The target was Plasmid stabilization protein.

Target sequence: MSLTYQLTLNRDAIKFVAKQERAVQERIRKSLLGLTVRPPVGDIRPMKGYDKRFRLRVGSYRILFEINHQEQVIYILAIDNRGDIY

Starting nanobody, numbered sequentially rather than by an antibody scheme: EVQLVESGGRLVRTGGSLRLSCAASGFTFSSYSMGWFRQAPGKEREVVAAIERSAGITWHADFVKGRFTISRDNAKNTVYLQMNSLKPEDTAVYYCAASPLFFEIIPSKFVYWGQGTQVTVSS

The two are predicted to dock like this:
């Protein structure tokens, strides 16, 4: 049995990724998998005011997630693209 | 020829457990994401769970959360659905399906389908 955490996306995050070009999907996939290893890989920042909630930056994309250490599960709450700057 | 063959469906009592298997052949299984779907008589097919190609990322529908678990074994070209705490409303034909996309839960995005296995949960 792997010691790696499991990762799950909520429905909105799945819909967001499905709309992206294949290359973007693969970038997001690889970055999400980096969260499942210990220590996690990536540009990870804690969210102010939240004990178990974090942000992962992947280029212009931001991934909001929570970690449940007891279940060893990472919950992807949202994915958005902040590269659309006016 | 591409084949997805579900097995393991049977009659079980409420509260029981069951493990479904889906054996894949005719395509590069490890390059595809997989899903389990179900369809009860008179209802539309609905997604139950999905898993990306390396098994590190999964999704489960709210109506099965905590009870069902999708998994896969790429060495055996097989995807599984472990079903615990079964209820009469879980009675349906269960299908496995494959998508070349990173991760998908919409039936029309799956390109290969099995013929299904019947699960019946009695009270």
């Amino acid at each position: 049995m792997s010691l790696t955490y499991q990762l799950t996306l909520n429905r909105d995050a799945i819909k967001f990724v499905a709309k992206q070009e294949r290359a973007v999907q693969e970038r997001i996939r690889k970055s999400l998998l980096g969260l499942t290893v210990r220590p996690p890989v990536g540009d990870i920042r804690p969210m102010k005011g939240y004990d178990k909630r974090f942000r992962l930056r992947v280029g212009s994309y931001r991934i909001l997630f929570e970690i449940n250490h007891q279940e060893q599960v990472i919950y992807i709450l949202a994915i958005d693209n902040r590269g659309d700057i006016y | 020829e591409v084949q997805l063959v579900e097995s393991g469906g049977r009659l079980v009592r409420t509260g029981g457990s069951l493990r479904l298997s889906c054996a894949a052949s005719g395509f590069t299984f490890s390059s595809y994401s997989m899903g389990w779907f179900r369809q009860a008589p008179g209802k539309e097919r609905e997604v139950v769970a999905a898993i990306e190609r390396s098994a590190g990322i999964t999704w489960h529908a709210d109506f099965v959360k905590g009870r069902f678990t999708i998994s896969r074994d790429n060495a055996k070209n097989t995807v599984y659905l472990q079903m615990n705490s079964l209820k009469p409303e879980d009675t349906a034909v269960y299908y496995c399906a494959a998508s070349p996309l990173f991760f998908e839960i919409i039936p029309s995005k799956f390109v290969y389908w099995g013929q299904g296995t019947q699960v019946t949960v009695s009270s």

All structures and binding effects described here were computed, and none were measured.

## Design 1: T58E/E104R

In the nanobody's CDR2, T58 made backbone hydrogen bonds with target strand residues L7 and T8, while E104 in CDR3 only grazed target A18. The pair came out far behind the start in the prediction. No reliable bound structure emerged, so the loss could not be traced to either swap.

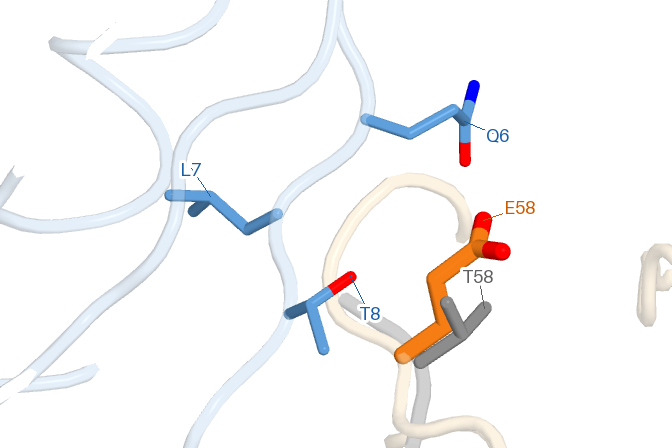
The T58E swap near target Q6, L7 and T8, with the old side chain gray, the new one orange and target residues blue. The close-ups each come from a single predicted structure, whose polar contacts are dashed; the text counts only contacts that most of the models share.

## Design 2: S54I/T58H

Binder S54 lay at the fringe of target R29 and L33, and T58 ran alongside the target strand. Replacing both was predicted to diminish binding. The model could not place this variant with confidence, though added bulk may have crowded CDR2.

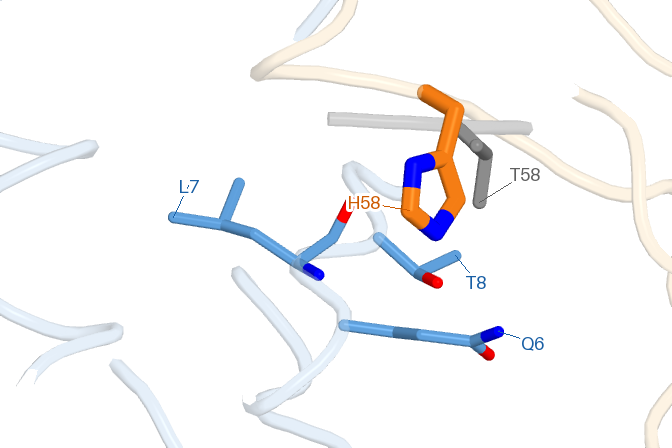
The T58H swap beside target Q6, L7 and T8.

## Design 3: R53I/A55T

Binder R53 formed a salt bridge with target E26 and leaned on R29 despite their like charges, while A55 had a backbone hydrogen bond to target Q6. By the model, the variant was less likely to bind. Its placement was uncertain, but isoleucine cannot form a salt bridge, which was one plausible cost.

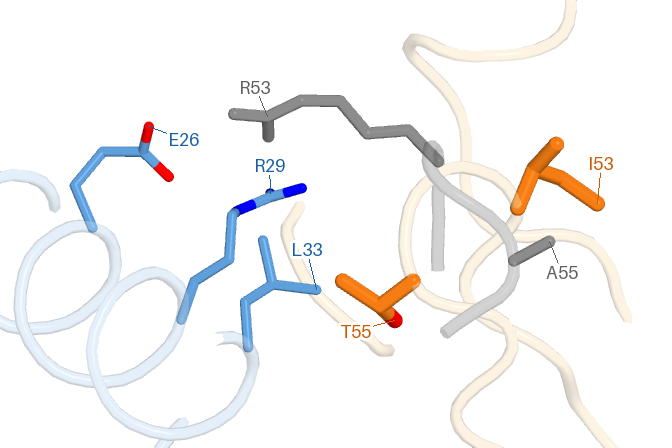
R53I/A55T with target E26, R29 and L33.

## Design 4: E52D/G56N

Binder E52 paired with the positive charge of target R29, and G56 bonded backbone to backbone with target L7. These swaps were expected to hurt, and gave no dependable structure. Aspartate keeps the charge but is shorter, so it may have reached R29 poorly, though asparagine could also have been responsible.

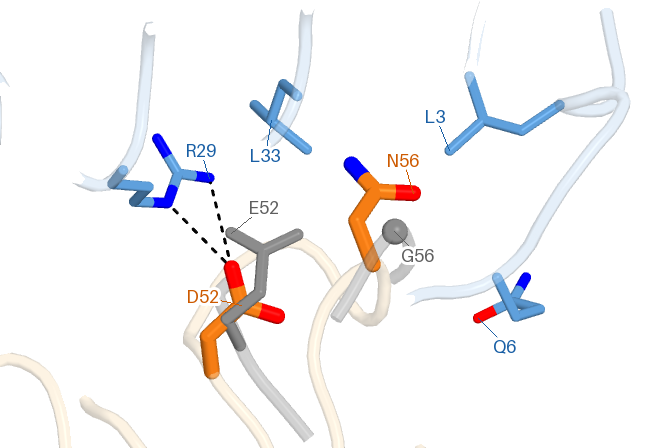
E52D/G56N with target L3, Q6, R29 and L33.

## Design 5: T58Y/F103Y

Tyrosine replaced both T58, on the target strand, and F103, which rested against target I14. This design came out behind in the prediction. With its binding geometry unresolved, the contacts offered no explanation.

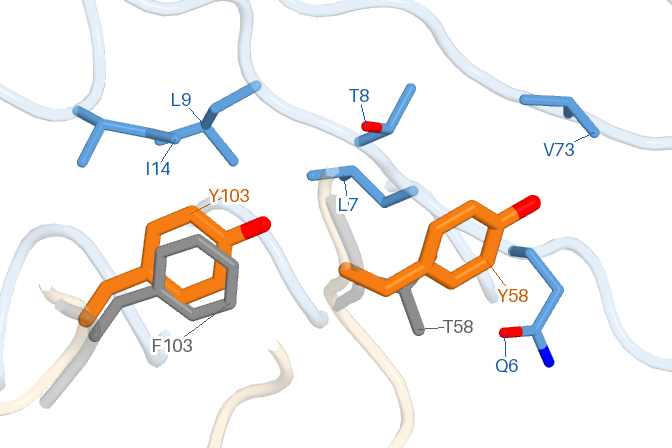
T58Y/F103Y among target residues including L7, T8, L9 and I14.

## Design 6: E52D/I57F

The shortening of E52, the partner of target R29, now came with a swap at I57, which nestled against target L7, L32 and L33. Together they were predicted to diminish binding sharply. No trustworthy complex resulted. The loss exceeded that of design 4, hinting that a ring fitted badly among the leucines, although I57F was never tested alone.

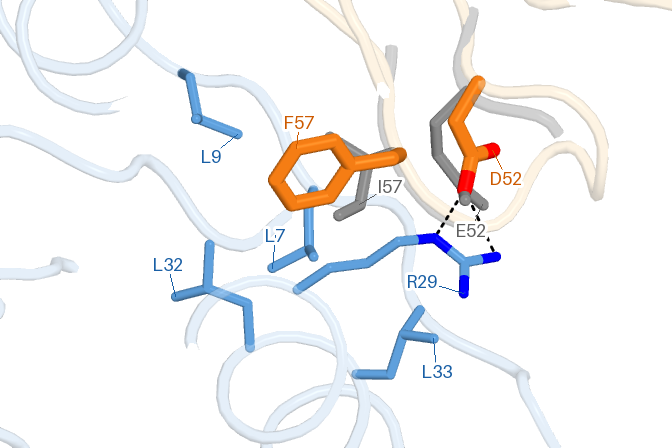
E52D/I57F with target L7, L9, R29, L32 and L33.

## Design 7: S54V

Only S54 changed, the small polar residue that brushed target R29 and L33. Valine was expected to hurt. The model settled on no clear arrangement, but a branched, nonpolar side chain may have suited this part of the loop poorly.

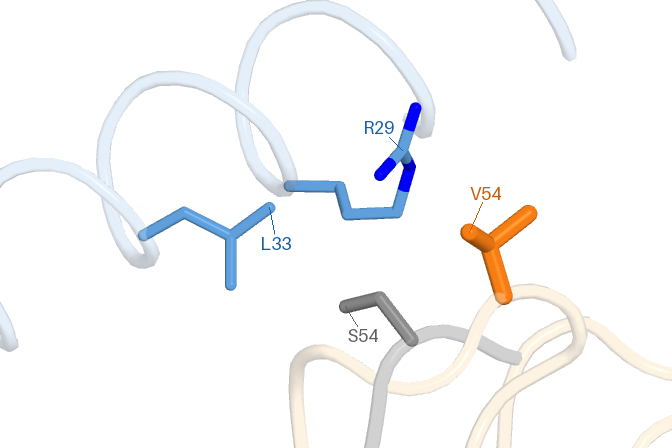
S54V next to target R29 and L33.

## Design 8: S54F

The same serine, beside target R29 and L33, became phenylalanine. The nanobody was far less likely to bind, by the model, and again could not be placed reliably. Taken with valine and isoleucine, this suggested that light contact did not mean spare room.

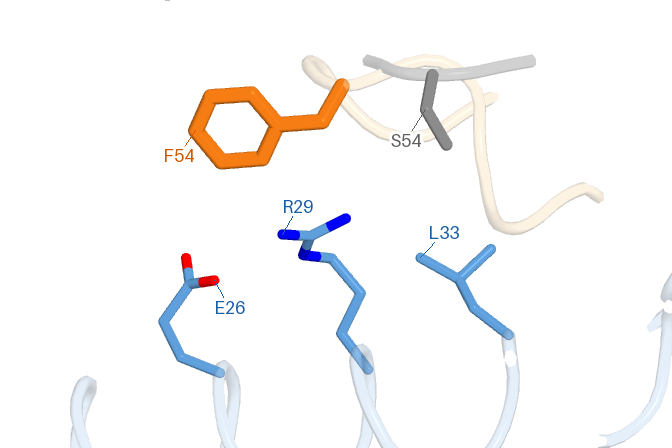
S54F with target E26, R29 and L33.

## Design 9: G56L

Binder G56, having no side chain, held target L7 through its backbone. Leucine here came out far ahead of the start in the prediction. It kept the hydrogen bond and added packing against target T4 and L33. Burying nonpolar surface probably helped, and replacing a flexible glycine may also have steadied the loop. This variant replaced the start as the working design.

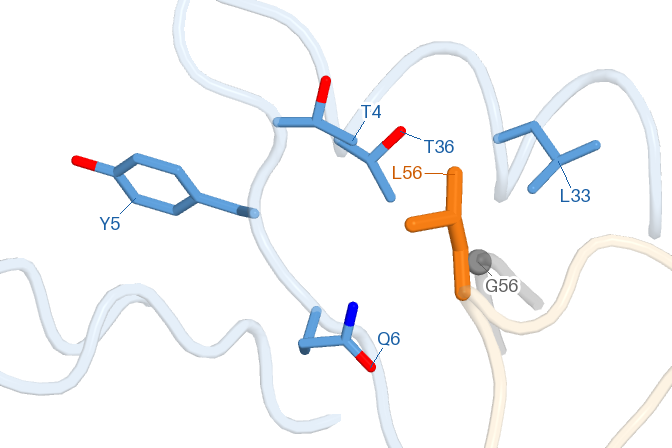
G56L among target T4, Y5, Q6, L33 and T36.

## Design 10: W59E

In the working design, W59 lay against R11 and I14 of a target helix. Glutamate was predicted to diminish binding greatly, and left the complex ill defined. An acid might seem a good partner for R11, but the broad tryptophan ring probably mattered more.

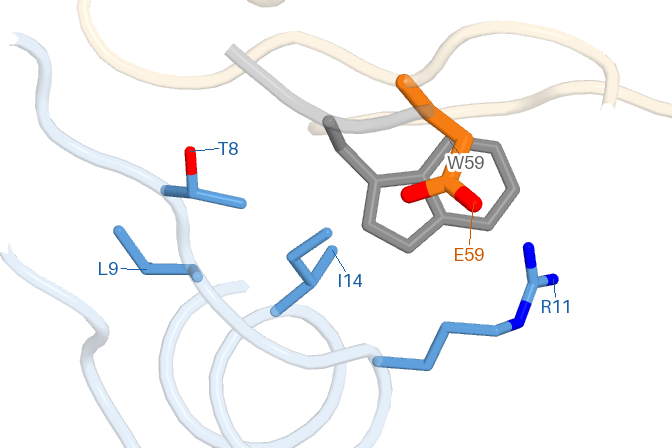
W59E near target T8, L9, R11 and I14.

## Design 11: L56P

Binder L56 covered target T4 and L33 and bonded to the backbone of L7. Proline came out behind in the prediction. It retained those contacts and reached target T36, and binder E52 and S54 gained contacts with R29, but I57 lost target L32. The rigid ring may have strained CDR2, although the contacts alone did not explain the loss.

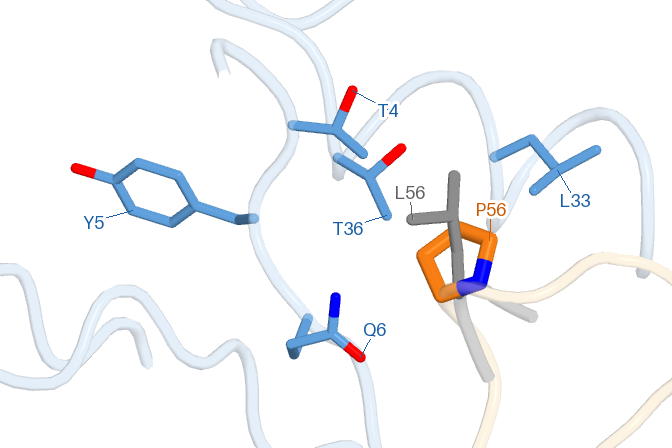
L56P among target T4, Y5, Q6, L33 and T36.

## Design 12: S99N/L101Y

Neither S99 nor L101, both in CDR3, touched the target consistently. Swapping them was predicted to boost binding. Y101 now lay against target R22 and hydrogen-bonded to it, while N99 made no lasting contact and I57 lost target L32. The hold on R22 was the likelier cause, but an effect of N99 on loop shape could not be excluded. Both swaps joined the working design.

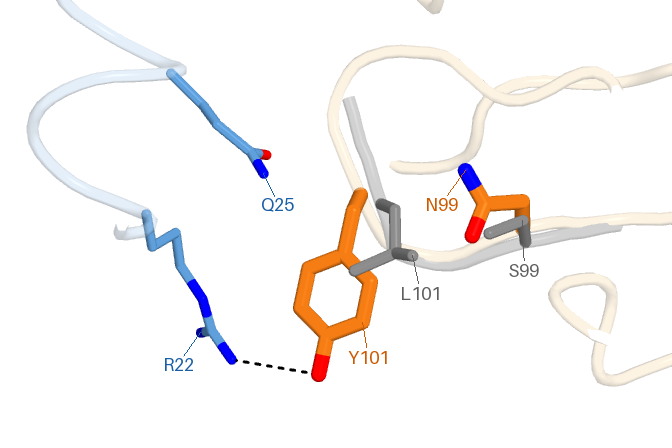
S99N/L101Y with target R22 and Q25.

## Design 13: I57V/I105F

Binder I57 touched target L7 and L33, and I105 touched target R11 and I14. The prediction was essentially unchanged. V57 kept only L7, and F105 only I14. Gains elsewhere, such as L56 reaching target T36, may have balanced losses such as W59 leaving target R11. Neither swap was carried forward.

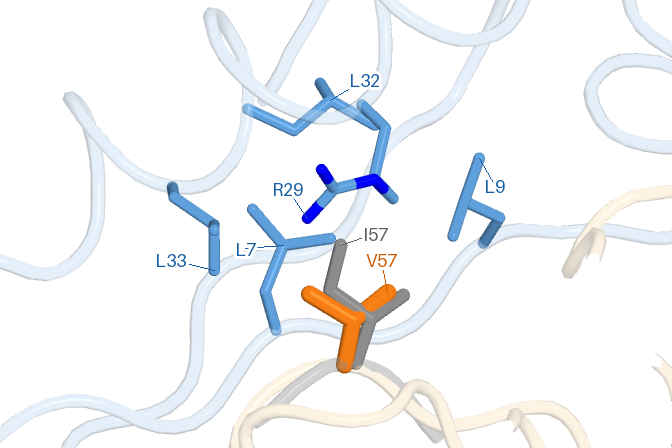
I57V with target L7, L9, R29, L32 and L33.

## Design 14: Y101H/I105L

Binder Y101 held target R22, while I105 spanned target R11 and I14. With both replaced, the nanobody was more likely to bind, by the model. H101 preserved the packing and hydrogen bond with a smaller polar ring, and L105 touched only I14. Binder F102 traded target V17 and R29 for L9, E52 took over from R53 in packing against R29, and L56 reached target T36. A better overall fit was plausible, but neither swap could be credited alone. Both entered the working design.

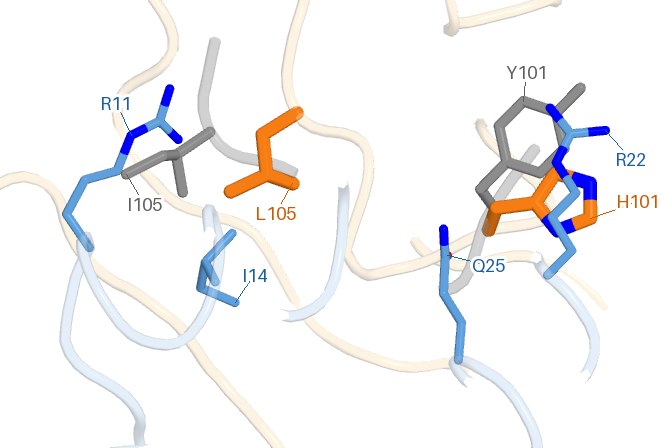
Y101H/I105L with target R11, I14, R22 and Q25.

## Design 15: E104A

By now, binder E104 formed a salt bridge with target R22 and both packed against and hydrogen-bonded to Q25. Trimming it to alanine was expected to hurt. A104 had no stable contact, and among other shifts, T58 lost its backbone bond to target L9. The long acidic side chain had probably helped anchor CDR3.

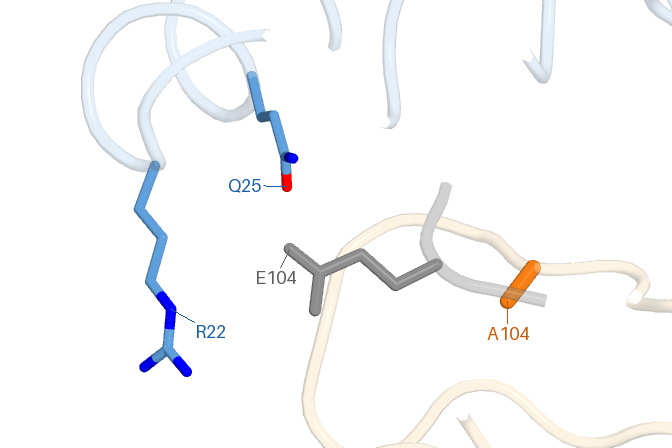
E104A beside target R22 and Q25.

## Design 16: S54L/W59D

Binder S54 skimmed target L33, and W59 rested on target I14. The pair came out far behind in the prediction, with no credible bound structure. Enlarging residue 54 and making residue 59 acidic had each fared poorly before, so either could have contributed.

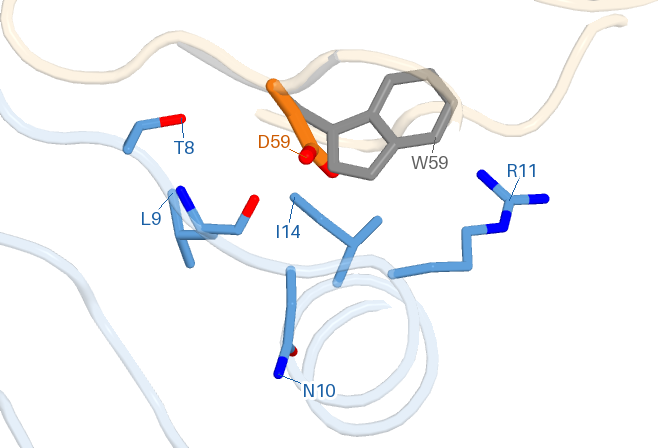
W59D, laid onto the earlier design's pose, with target T8, L9, N10, R11 and I14.

## Design 17: A55G/L105I

Binder A55 made only glancing contact with target Q6, and L105 sat against target I14. These swaps were predicted to diminish binding. G55 remained at the edge of Q6 and I105 regained target R11, but several shifts from design 14 reversed, including F102's contact with target L9. A looser CDR2 or the altered branching at 105 could have been responsible.

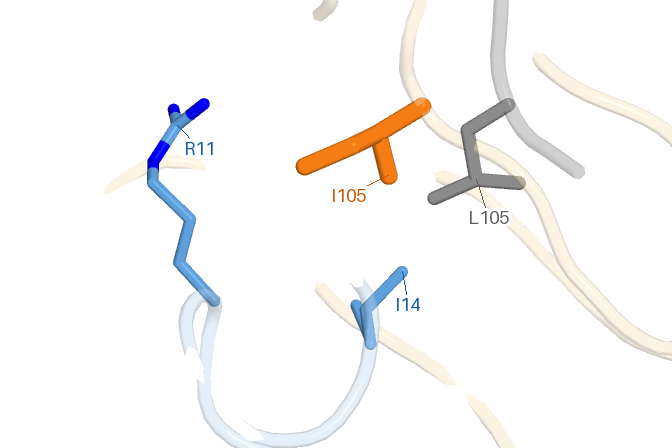
L105I next to target R11 and I14.

## The resulting nanobody

Design 14 was the best overall. It carried G56L/S99N/L101H/I105L and came out far ahead of the start in the prediction, with a confidently modelled interface.

Final sequence: EVQLVESGGRLVRTGGSLRLSCAASGFTFSSYSMGWFRQAPGKEREVVAAIERSALITWHADFVKGRFTISRDNAKNTVYLQMNSLKPEDTAVYYCAANPHFFELIPSKFVYWGQGTQVTVSS

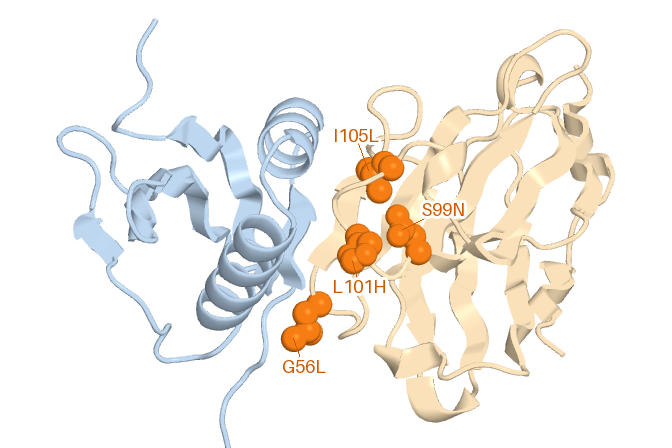
The whole final complex, with the target pale blue, the binder pale orange and side chains that differ from the start as orange spheres.

## What the predictions favored

In CDR2, the predictions favored backbone pairing of binder residues 56 and 58 with the target strand from L7 to L9. Leucine at 56, against target T4, L33 and T36, gave the clearest gain. The preferred design also kept an aliphatic residue at 57, threonine at 58 and a small serine at 54, with E52 and R53 opposite target R29 and E26.

On the helices, the model favored nonpolar cover of target I14 by binder W59, F102, F103 and L105. Target R22 was best met by a hydrogen-bonding ring at 101 and glutamate at 104.

Single swaps argued against larger nonpolar residues at 54, proline in place of leucine at 56, an acid at 59 and alanine at 104. Shortening E52, removing the charge of R53, putting a ring at 57 and replacing T58 also looked unfavorable, though that evidence came only from paired swaps.